Reshaping a nanobody against a DUF4440 domain-containing protein

The starting design is a nanobody that lays CDR2 and CDR3 across a helical surface of its target, a DUF4440 domain-containing protein. All structures and binding effects described here are computed, not measured.

Target: MNPYLQEVIDLHEQIEALFRSGEAQVEGMVERFHPDFSMITPSGVEVGLQDVAVLFAQRAGSQPGLSIELTELQALAQWPDGALIRYRETHRRPGQDATTRISTALFSLQGDQVLWRHLHETWAA

Starting nanobody: QVQLVESGGGLVQPGGSLRLSCAASGFSVGDFAMTWVRQAPGKGPEWIAVISNRGVIYRTDSTKGRFTISRDNAKNTLYLQMTSLKPEDTALYYCAKIRIDEDDNFTRYRGPGTQVTVSS

Modelled complex:
């Protein structure tokens, strides 16, 4: 498996567990991100790593029954120490309509560690 | 009306300790993610620690093991216990209330801050 595609999968498994039941550690998840990480949220707001840590901490255990499905994972570009990955992310919860975002993620590689460098998400139409 | 007022800063020698307080009014500190941030002169803000409304804590590596965030819901107050202080910890320290809605919109309220100066 392409290590960047695998990192997208692995982080979202942790996000799912964290939001569903609190069964992951925010500190360990934040360590997957470059210190200069930035993100454009689906509402068009630019946030940094501190904001992502707050999001993880705030949503721990808050979404019982959550499932996250990743589809259309593909590497748009890859080079020796990074990659650009595109994917779709669908959230499903009991009693709520599913939501889907389309995400483009920039990764850097430091040693053997894949780090999230930038993430841009939009709501799917 | 939301208000946050920090206190407990001051001049301290290297190796010393301080406890910062953030008194909140207009909302309950247990209902929101609360964070401590510091800003040294000429530098951008550096977050230190967050405590969620569910009690989940995260702290930055640079102060891990030396700074501890906590809250007292009965006093509606957030705390930062600081130990083993170093000159590089000199900064304005402020707390912030953070709300994130279902659409990932971030709203932040912060206080005016309290100055911490670590010098011999």
């Amino acid at each position: 498996m392409n290590p960047y595609l695998q990192e997208v999968i692995d982080l979202h498994e942790q996000i799912e567990a964290l939001f569903r039941s609190g069964e992951a550690q925010v500190e360990g998840m934040v360590e997957r991100f470059h210190p200069d990480f930035s993100m454009i949220t689906p509402s068009g707001v630019e946030v940094g790593l501190q904001d992502v840590a707050v999001l993880f901490a705030q949503r721990a255990g808050s979404q019982p029954g959550l499932s996250i499905e990743l589809t259309e994972l593909q590497a748009l570009a890859q080079w020796p120490d990074g990659a650009l990955i595109r994917y779709r992310e669908t959230h499903r919860r009991p009693g709520q309509d599913a939501t889907t975002r389309i995400s483009t993620a920039l990764f850097s590689l430091q040693g053997d560690q894949v780090l999230w460098r930038h993430l841009h998400e939009t709501w799917a139409a | 009306q939301v208000q946050l007022v920090e206190s407990g800063g001051g001049l301290v020698q290297p190796g010393g300790s301080l406890r910062l307080s953030c008194a909140a009014s207009g909302f309950s500190v247990g209902d929101f993610a609360m964070t401590w941030v510091r800003q040294a002169p000429g530098k951008g803000p550096e977050w230190i620690a967050v405590i969620s409304n569910r009690g989940v804590i995260y702290r930055t590596d640079s102060t891990k093991g030396r700074f501890t965030i906590s809250r007292d819901n009965a006093k509606n107050t957030l705390y930062l216990q600081m130990t083993s202080l170093k000159p590089e910890d000199t900064a304005l320290y402020y707390c912030a209330k953070i709300r994130i809605d279902e659409d990932d919109n971030f709203t932040r309220y912060r206080g005016p801050g309290t100055q911490v100066t670590v010098s011999s």

Numbering runs sequentially along each chain, and residues belong to the nanobody unless marked as the target's. In CDR2, Tyr58 rests on target Val26, Glu27, Val30 and Ala53. In CDR3, Ile100 lies against target Val54, Leu55 and Gln58, while Asp104 forms salt bridges with target Arg59 and Arg101. Each variant is compared with its parent, the best design so far, and swaps carry forward only when a variant becomes the new parent.

Problem: What do V50K, R99Q and I100L do together?

Solution: They are predicted to weaken binding greatly, and no reliable pose emerges. Val50 and Ile100 both touch target Val54 in the parent, so lysine may bring charge into a hydrophobic patch, though no swap is tested alone.

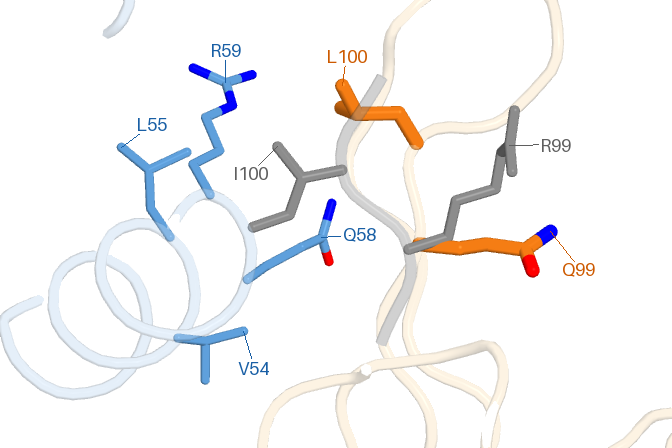
I100L and R99Q overlaid on the parent's pose near target Val54, Leu55 and Gln58, with old side chains gray, new ones orange and target residues blue. Dashes in these pictures mark polar contacts in a single prediction; only those that persist from model to model count as bonds in the text.

Problem: How does F106K in CDR3 fare?

Solution: It is expected to reduce affinity. Phe106 lies against target Val47 and Asp51. Lysine could in principle pair with that aspartate, but the variant cannot be placed confidently, perhaps because nonpolar contact matters more.

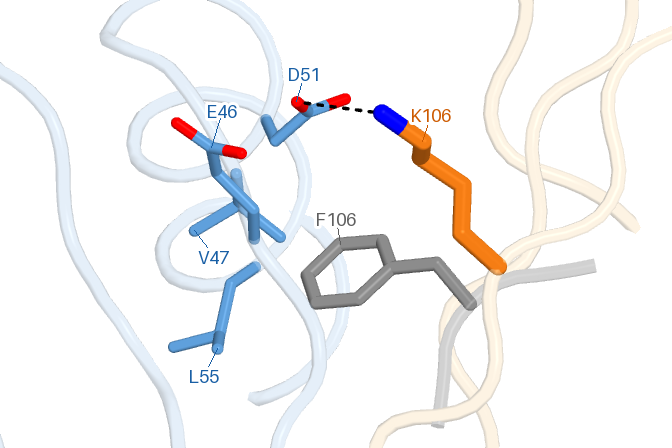
F106K beside target Val47 and Asp51.

Problem: What follows from A33W in CDR1?

Solution: Predicted binding is reduced. Ala33 only grazes target Val54 and Gln58. With tryptophan the pose becomes uncertain, suggesting that the rigid ring is too large for the gap.

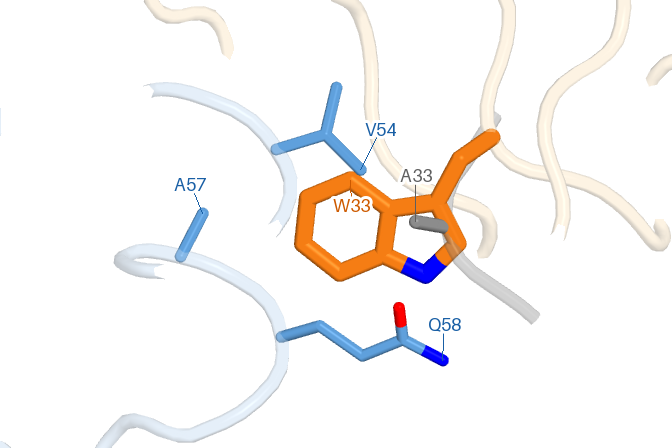
A33W near target Val54, Ala57 and Gln58.

Problem: What about V50Q with Y58N in CDR2?

Solution: The pair is predicted to weaken binding. Polar amides replace the valine on target Val54 and the ring spanning target Val26, Val30 and Ala53. Lost hydrophobic contact is plausible, but there is no dependable pose to confirm it.

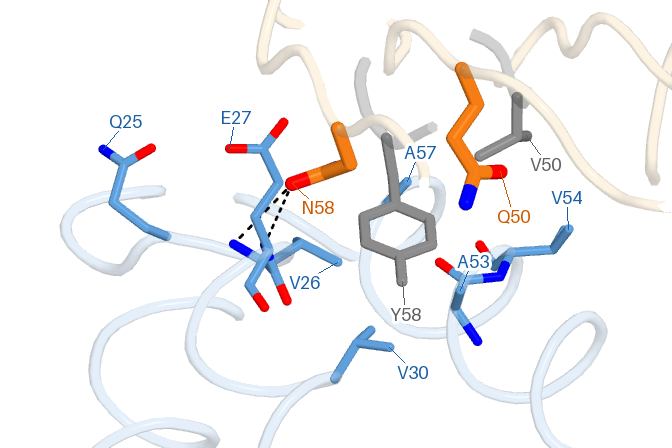
Y58N and V50Q near target Val26, Val30, Ala53 and Val54.

Problem: How does F106P change things?

Solution: It is expected to enhance affinity greatly, and this variant becomes the parent. Proline keeps the contacts with target Val47 and Asp51, while Trp47, Arg54 and Val56 gain contacts with target Ala53, Gly61 and Ala60, respectively. Its compact ring may restrain CDR3 and let the nanobody settle closer.

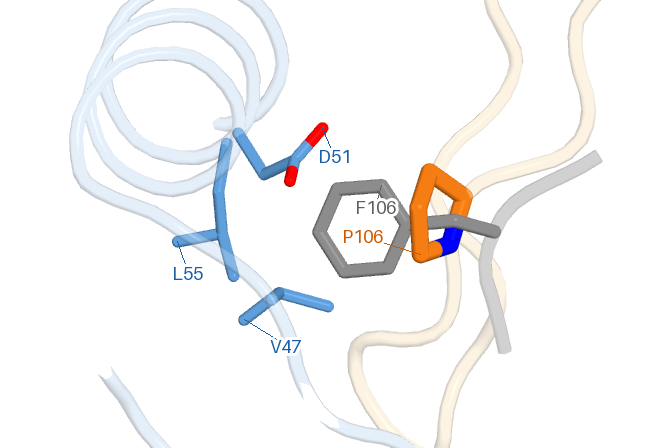
F106P beside target Val47, Asp51 and Leu55.

Problem: What comes of R54W, V56L and D104L?

Solution: Predicted binding is sharply reduced. Trp54 loses arginine's hydrogen bond to the target Ala60 backbone, and Leu56 leaves target Ala57 and Ala60. Leu104 still touches target Thr41 and Leu55 but cannot form aspartate's salt bridges. Any of these losses could contribute.

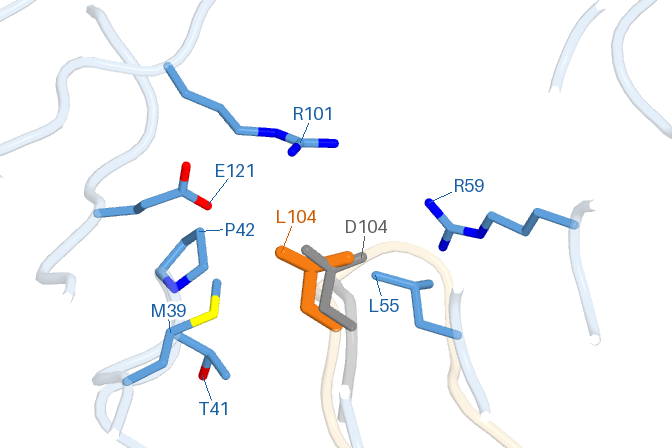
D104L among target Thr41, Leu55, Arg59 and Arg101.

Problem: How do R54K and D104G fare?

Solution: They are expected to reduce affinity. Lysine keeps the charge but loses the bond to target Ala60, and glycine has no side chain to pair with target Arg59 and Arg101.

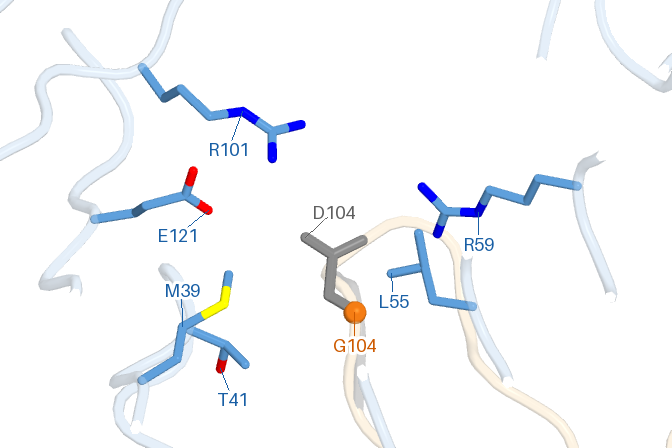
D104G near target Arg59, Arg101 and Glu121.

Problem: What do I98T and R99T do in CDR3?

Solution: They are predicted to weaken binding. Thr98 still meets target Val54, and Thr99 skims target Gln58 as arginine does. Asp104 loses contact with target Thr41, but the local contacts explain little.

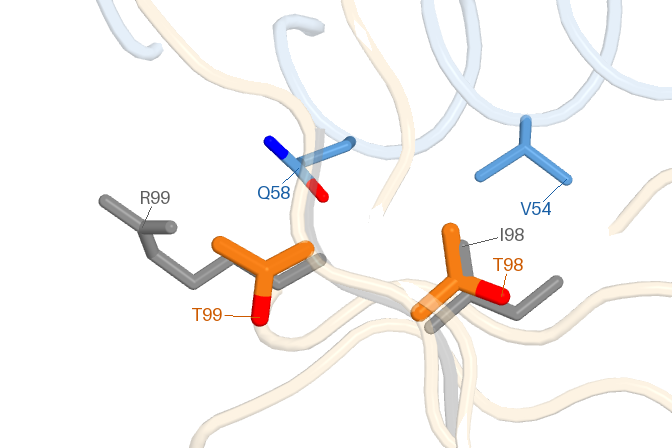
I98T and R99T near target Val54 and Gln58.

Problem: What is the effect of I100M with D104N?

Solution: Predicted binding is reduced. Methionine retains isoleucine's contacts and adds target Asp51. Asparagine removes a repulsion with target Glu121, but trades the salt bridges for hydrogen bonds to target Arg59 and Glu121. The negative charge therefore seems useful, although it is never removed alone.

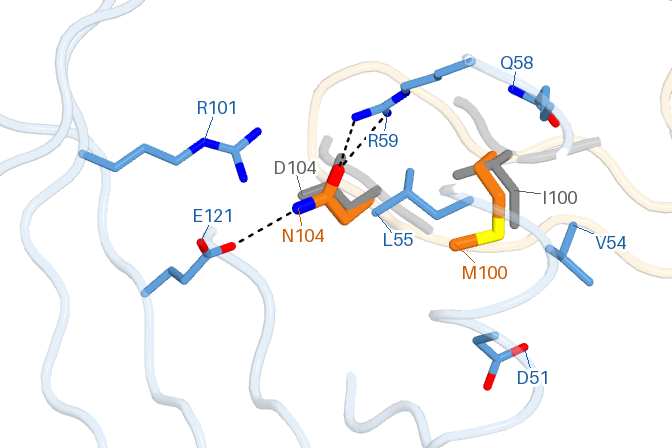
D104N and I100M near target Leu55, Arg59, Arg101 and Glu121.

Problem: What happens with V29F, A33L and I98T?

Solution: The combination is predicted to strengthen binding and becomes the parent. Leu33 reaches target Val54, Ala57 and Gln58, plausibly filling space that alanine leaves empty without tryptophan's bulk. Thr98 eases away from target Val54, and position 29 still has no lasting target contact. No single swap can take the credit.

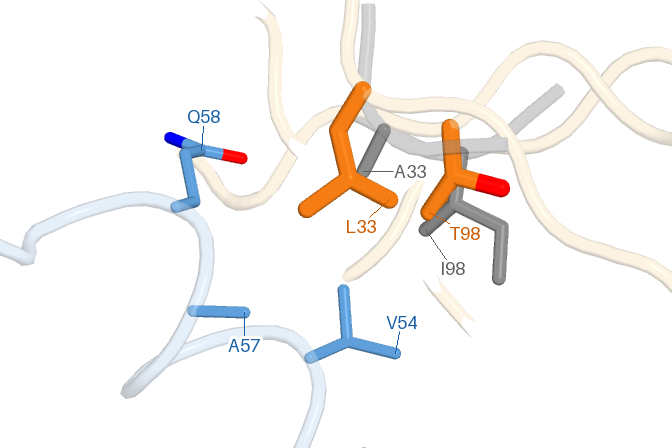
A33L and I98T beside target Val54, Ala57 and Gln58.

Problem: What does F29I do in CDR1?

Solution: It is expected to reduce affinity. Neither residue touches the target steadily, so contacts offer no explanation. Phenylalanine may support the loop's shape.

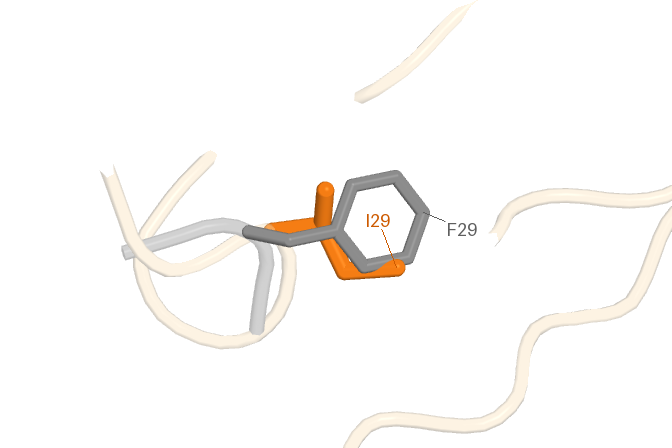
F29I, with no target residue close enough to draw.

Problem: How do R99H and P106K fare?

Solution: They are predicted to weaken binding greatly. Lys106 keeps contact with target Val47 and gains a salt bridge to target Asp51, while position 99 stays peripheral. However, Val56 and Ile100 lose packing against target Ala60 and Gln58, respectively. Proline's restraint may be worth more than the charge pair.

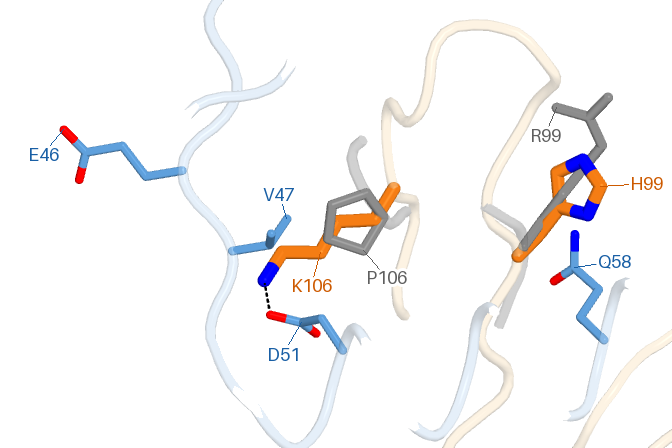
P106K and R99H near target Val47, Asp51 and Gln58.

Problem: What about R99Q with N105Y?

Solution: Predicted binding is much reduced. Position 99 still only brushes target Gln58. Tyr105 touches target Ser43 and Val45 but lacks asparagine's hydrogen bonds to target Thr41 and Ser43, which seems the likelier cost.

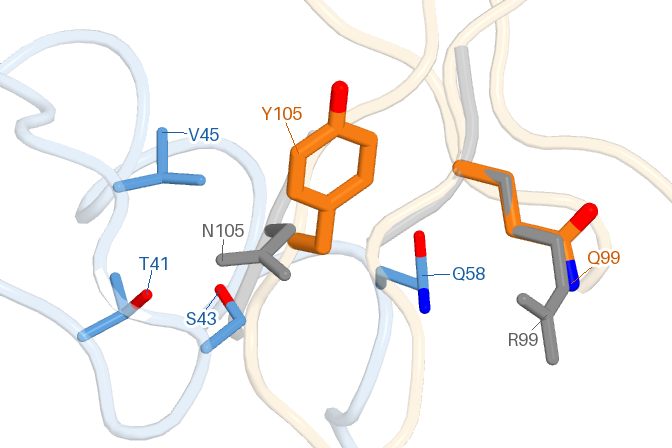
N105Y and R99Q near target Thr41, Ser43, Val45 and Gln58.

Problem: What follows when T98I and P106F restore two starting residues?

Solution: The swaps are expected to reduce affinity substantially. Ile98 regains target Val54, and Phe106 extends beyond target Val47 to target Asp51, Val54 and Leu55. Yet hydrogen bonds from Glu102 to target Arg101 and Asn105 to target Thr41 disappear, suggesting that loop shape outweighs added contact.

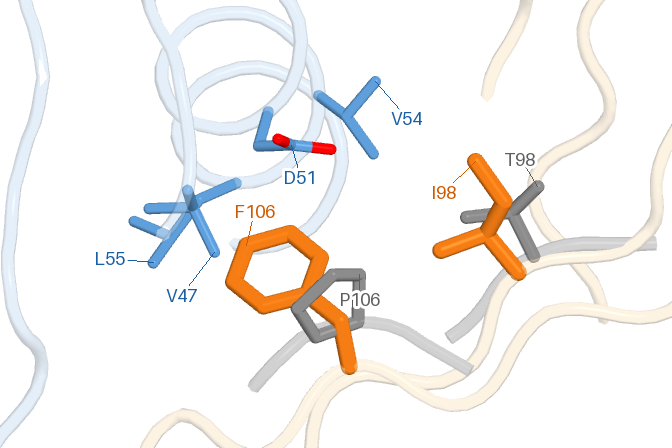
P106F and T98I beside target Val47, Asp51, Val54 and Leu55.

Problem: What do E102D and R108Y do in CDR3?

Solution: Predicted binding is improved, making this variant the parent. Asp102 keeps the backbone hydrogen bond to target Arg101, and Tyr108 replaces a salt bridge to target Asp51 with a hydrogen bond. These contacts do not clearly explain the gain.

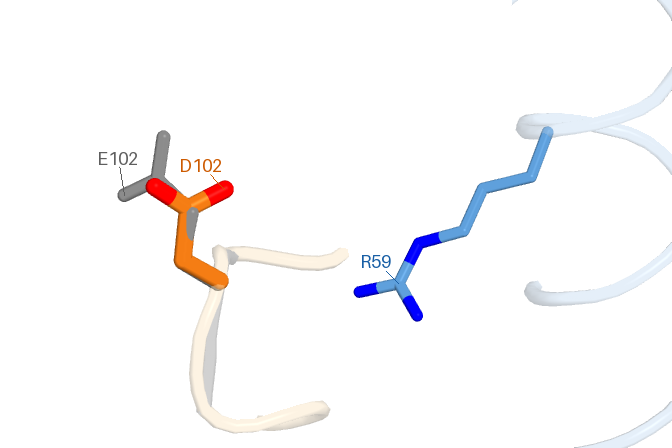
E102D near target Arg59.

Problem: How does D103F in CDR3 fare?

Solution: It is predicted to weaken binding severely, leaving no trustworthy pose. Asp103 hydrogen-bonds to target Ser43 and Trp123. Phenylalanine cannot make those bonds, and its bulk may also displace the loop.

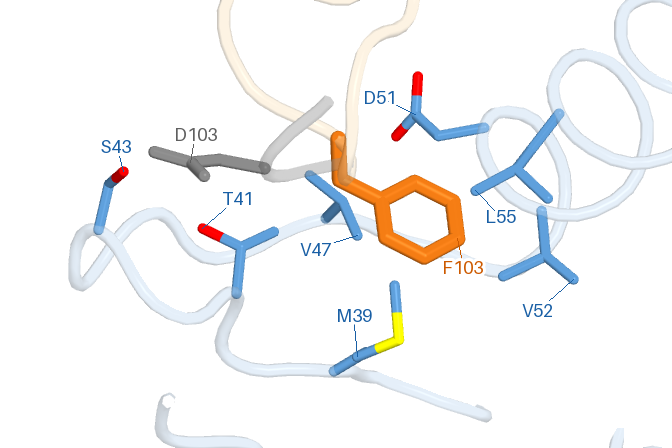
D103F overlaid on the parent's pose, with target Met39, Thr41 and Ser43.

Problem: What is the effect of F32Y in CDR1?

Solution: Predicted binding is essentially unchanged, and the parent stays. Neither ring steadily touches the target, so the added hydroxyl probably has little to engage.

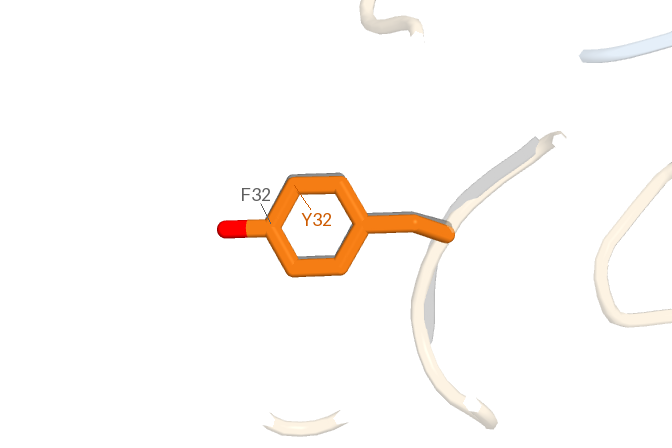
F32Y, with no target residue near enough to show.

The best design carries V29F, A33L, I98T, E102D, F106P and R108Y. Its interface is confidently modelled, and it is predicted to bind far more strongly than the start.

Final nanobody: QVQLVESGGGLVQPGGSLRLSCAASGFSFGDFLMTWVRQAPGKGPEWIAVISNRGVIYRTDSTKGRFTISRDNAKNTLYLQMTSLKPEDTALYYCAKTRIDDDDNPTYYRGPGTQVTVSS

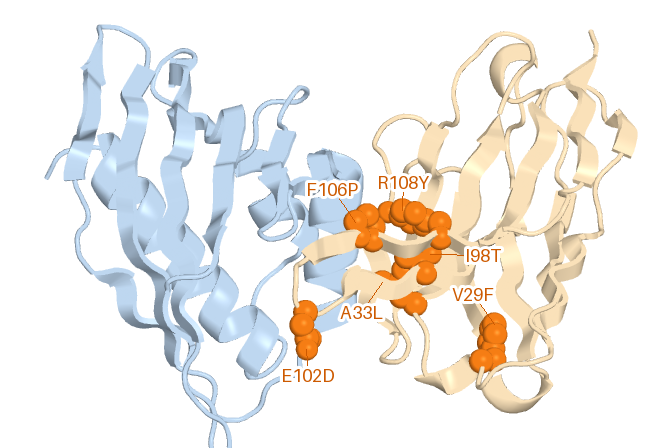
The final complex, with the target pale blue, the nanobody pale orange and side chains that differ from the start as orange spheres.

Against this target, the predictions favor well-fitted hydrophobic side chains on the helices: Leu33 and Ile100 around target Val54 and Gln58, Val56 on target Ala57 and Ala60, and Tyr58 across target Val26, Val30 and Ala53. Toward the strands they favor short polar groups, with Asp103 and Asn105 hydrogen-bonding around target Ser43, and Asp104 pairing with target Arg59 and Arg101.

Proline at 106 has the clearest individual support, and phenylalanine is preferred to isoleucine at 29 despite lying off the interface. Leu33, Thr98, Asp102 and Tyr108 are supported only in combinations. The predictions argue against tryptophan at 33, phenylalanine at 103, and lysine or phenylalanine at 106. With less certainty, they also disfavor polar swaps at 50, a bulky ring at 105 and loss of the negative charge at 104.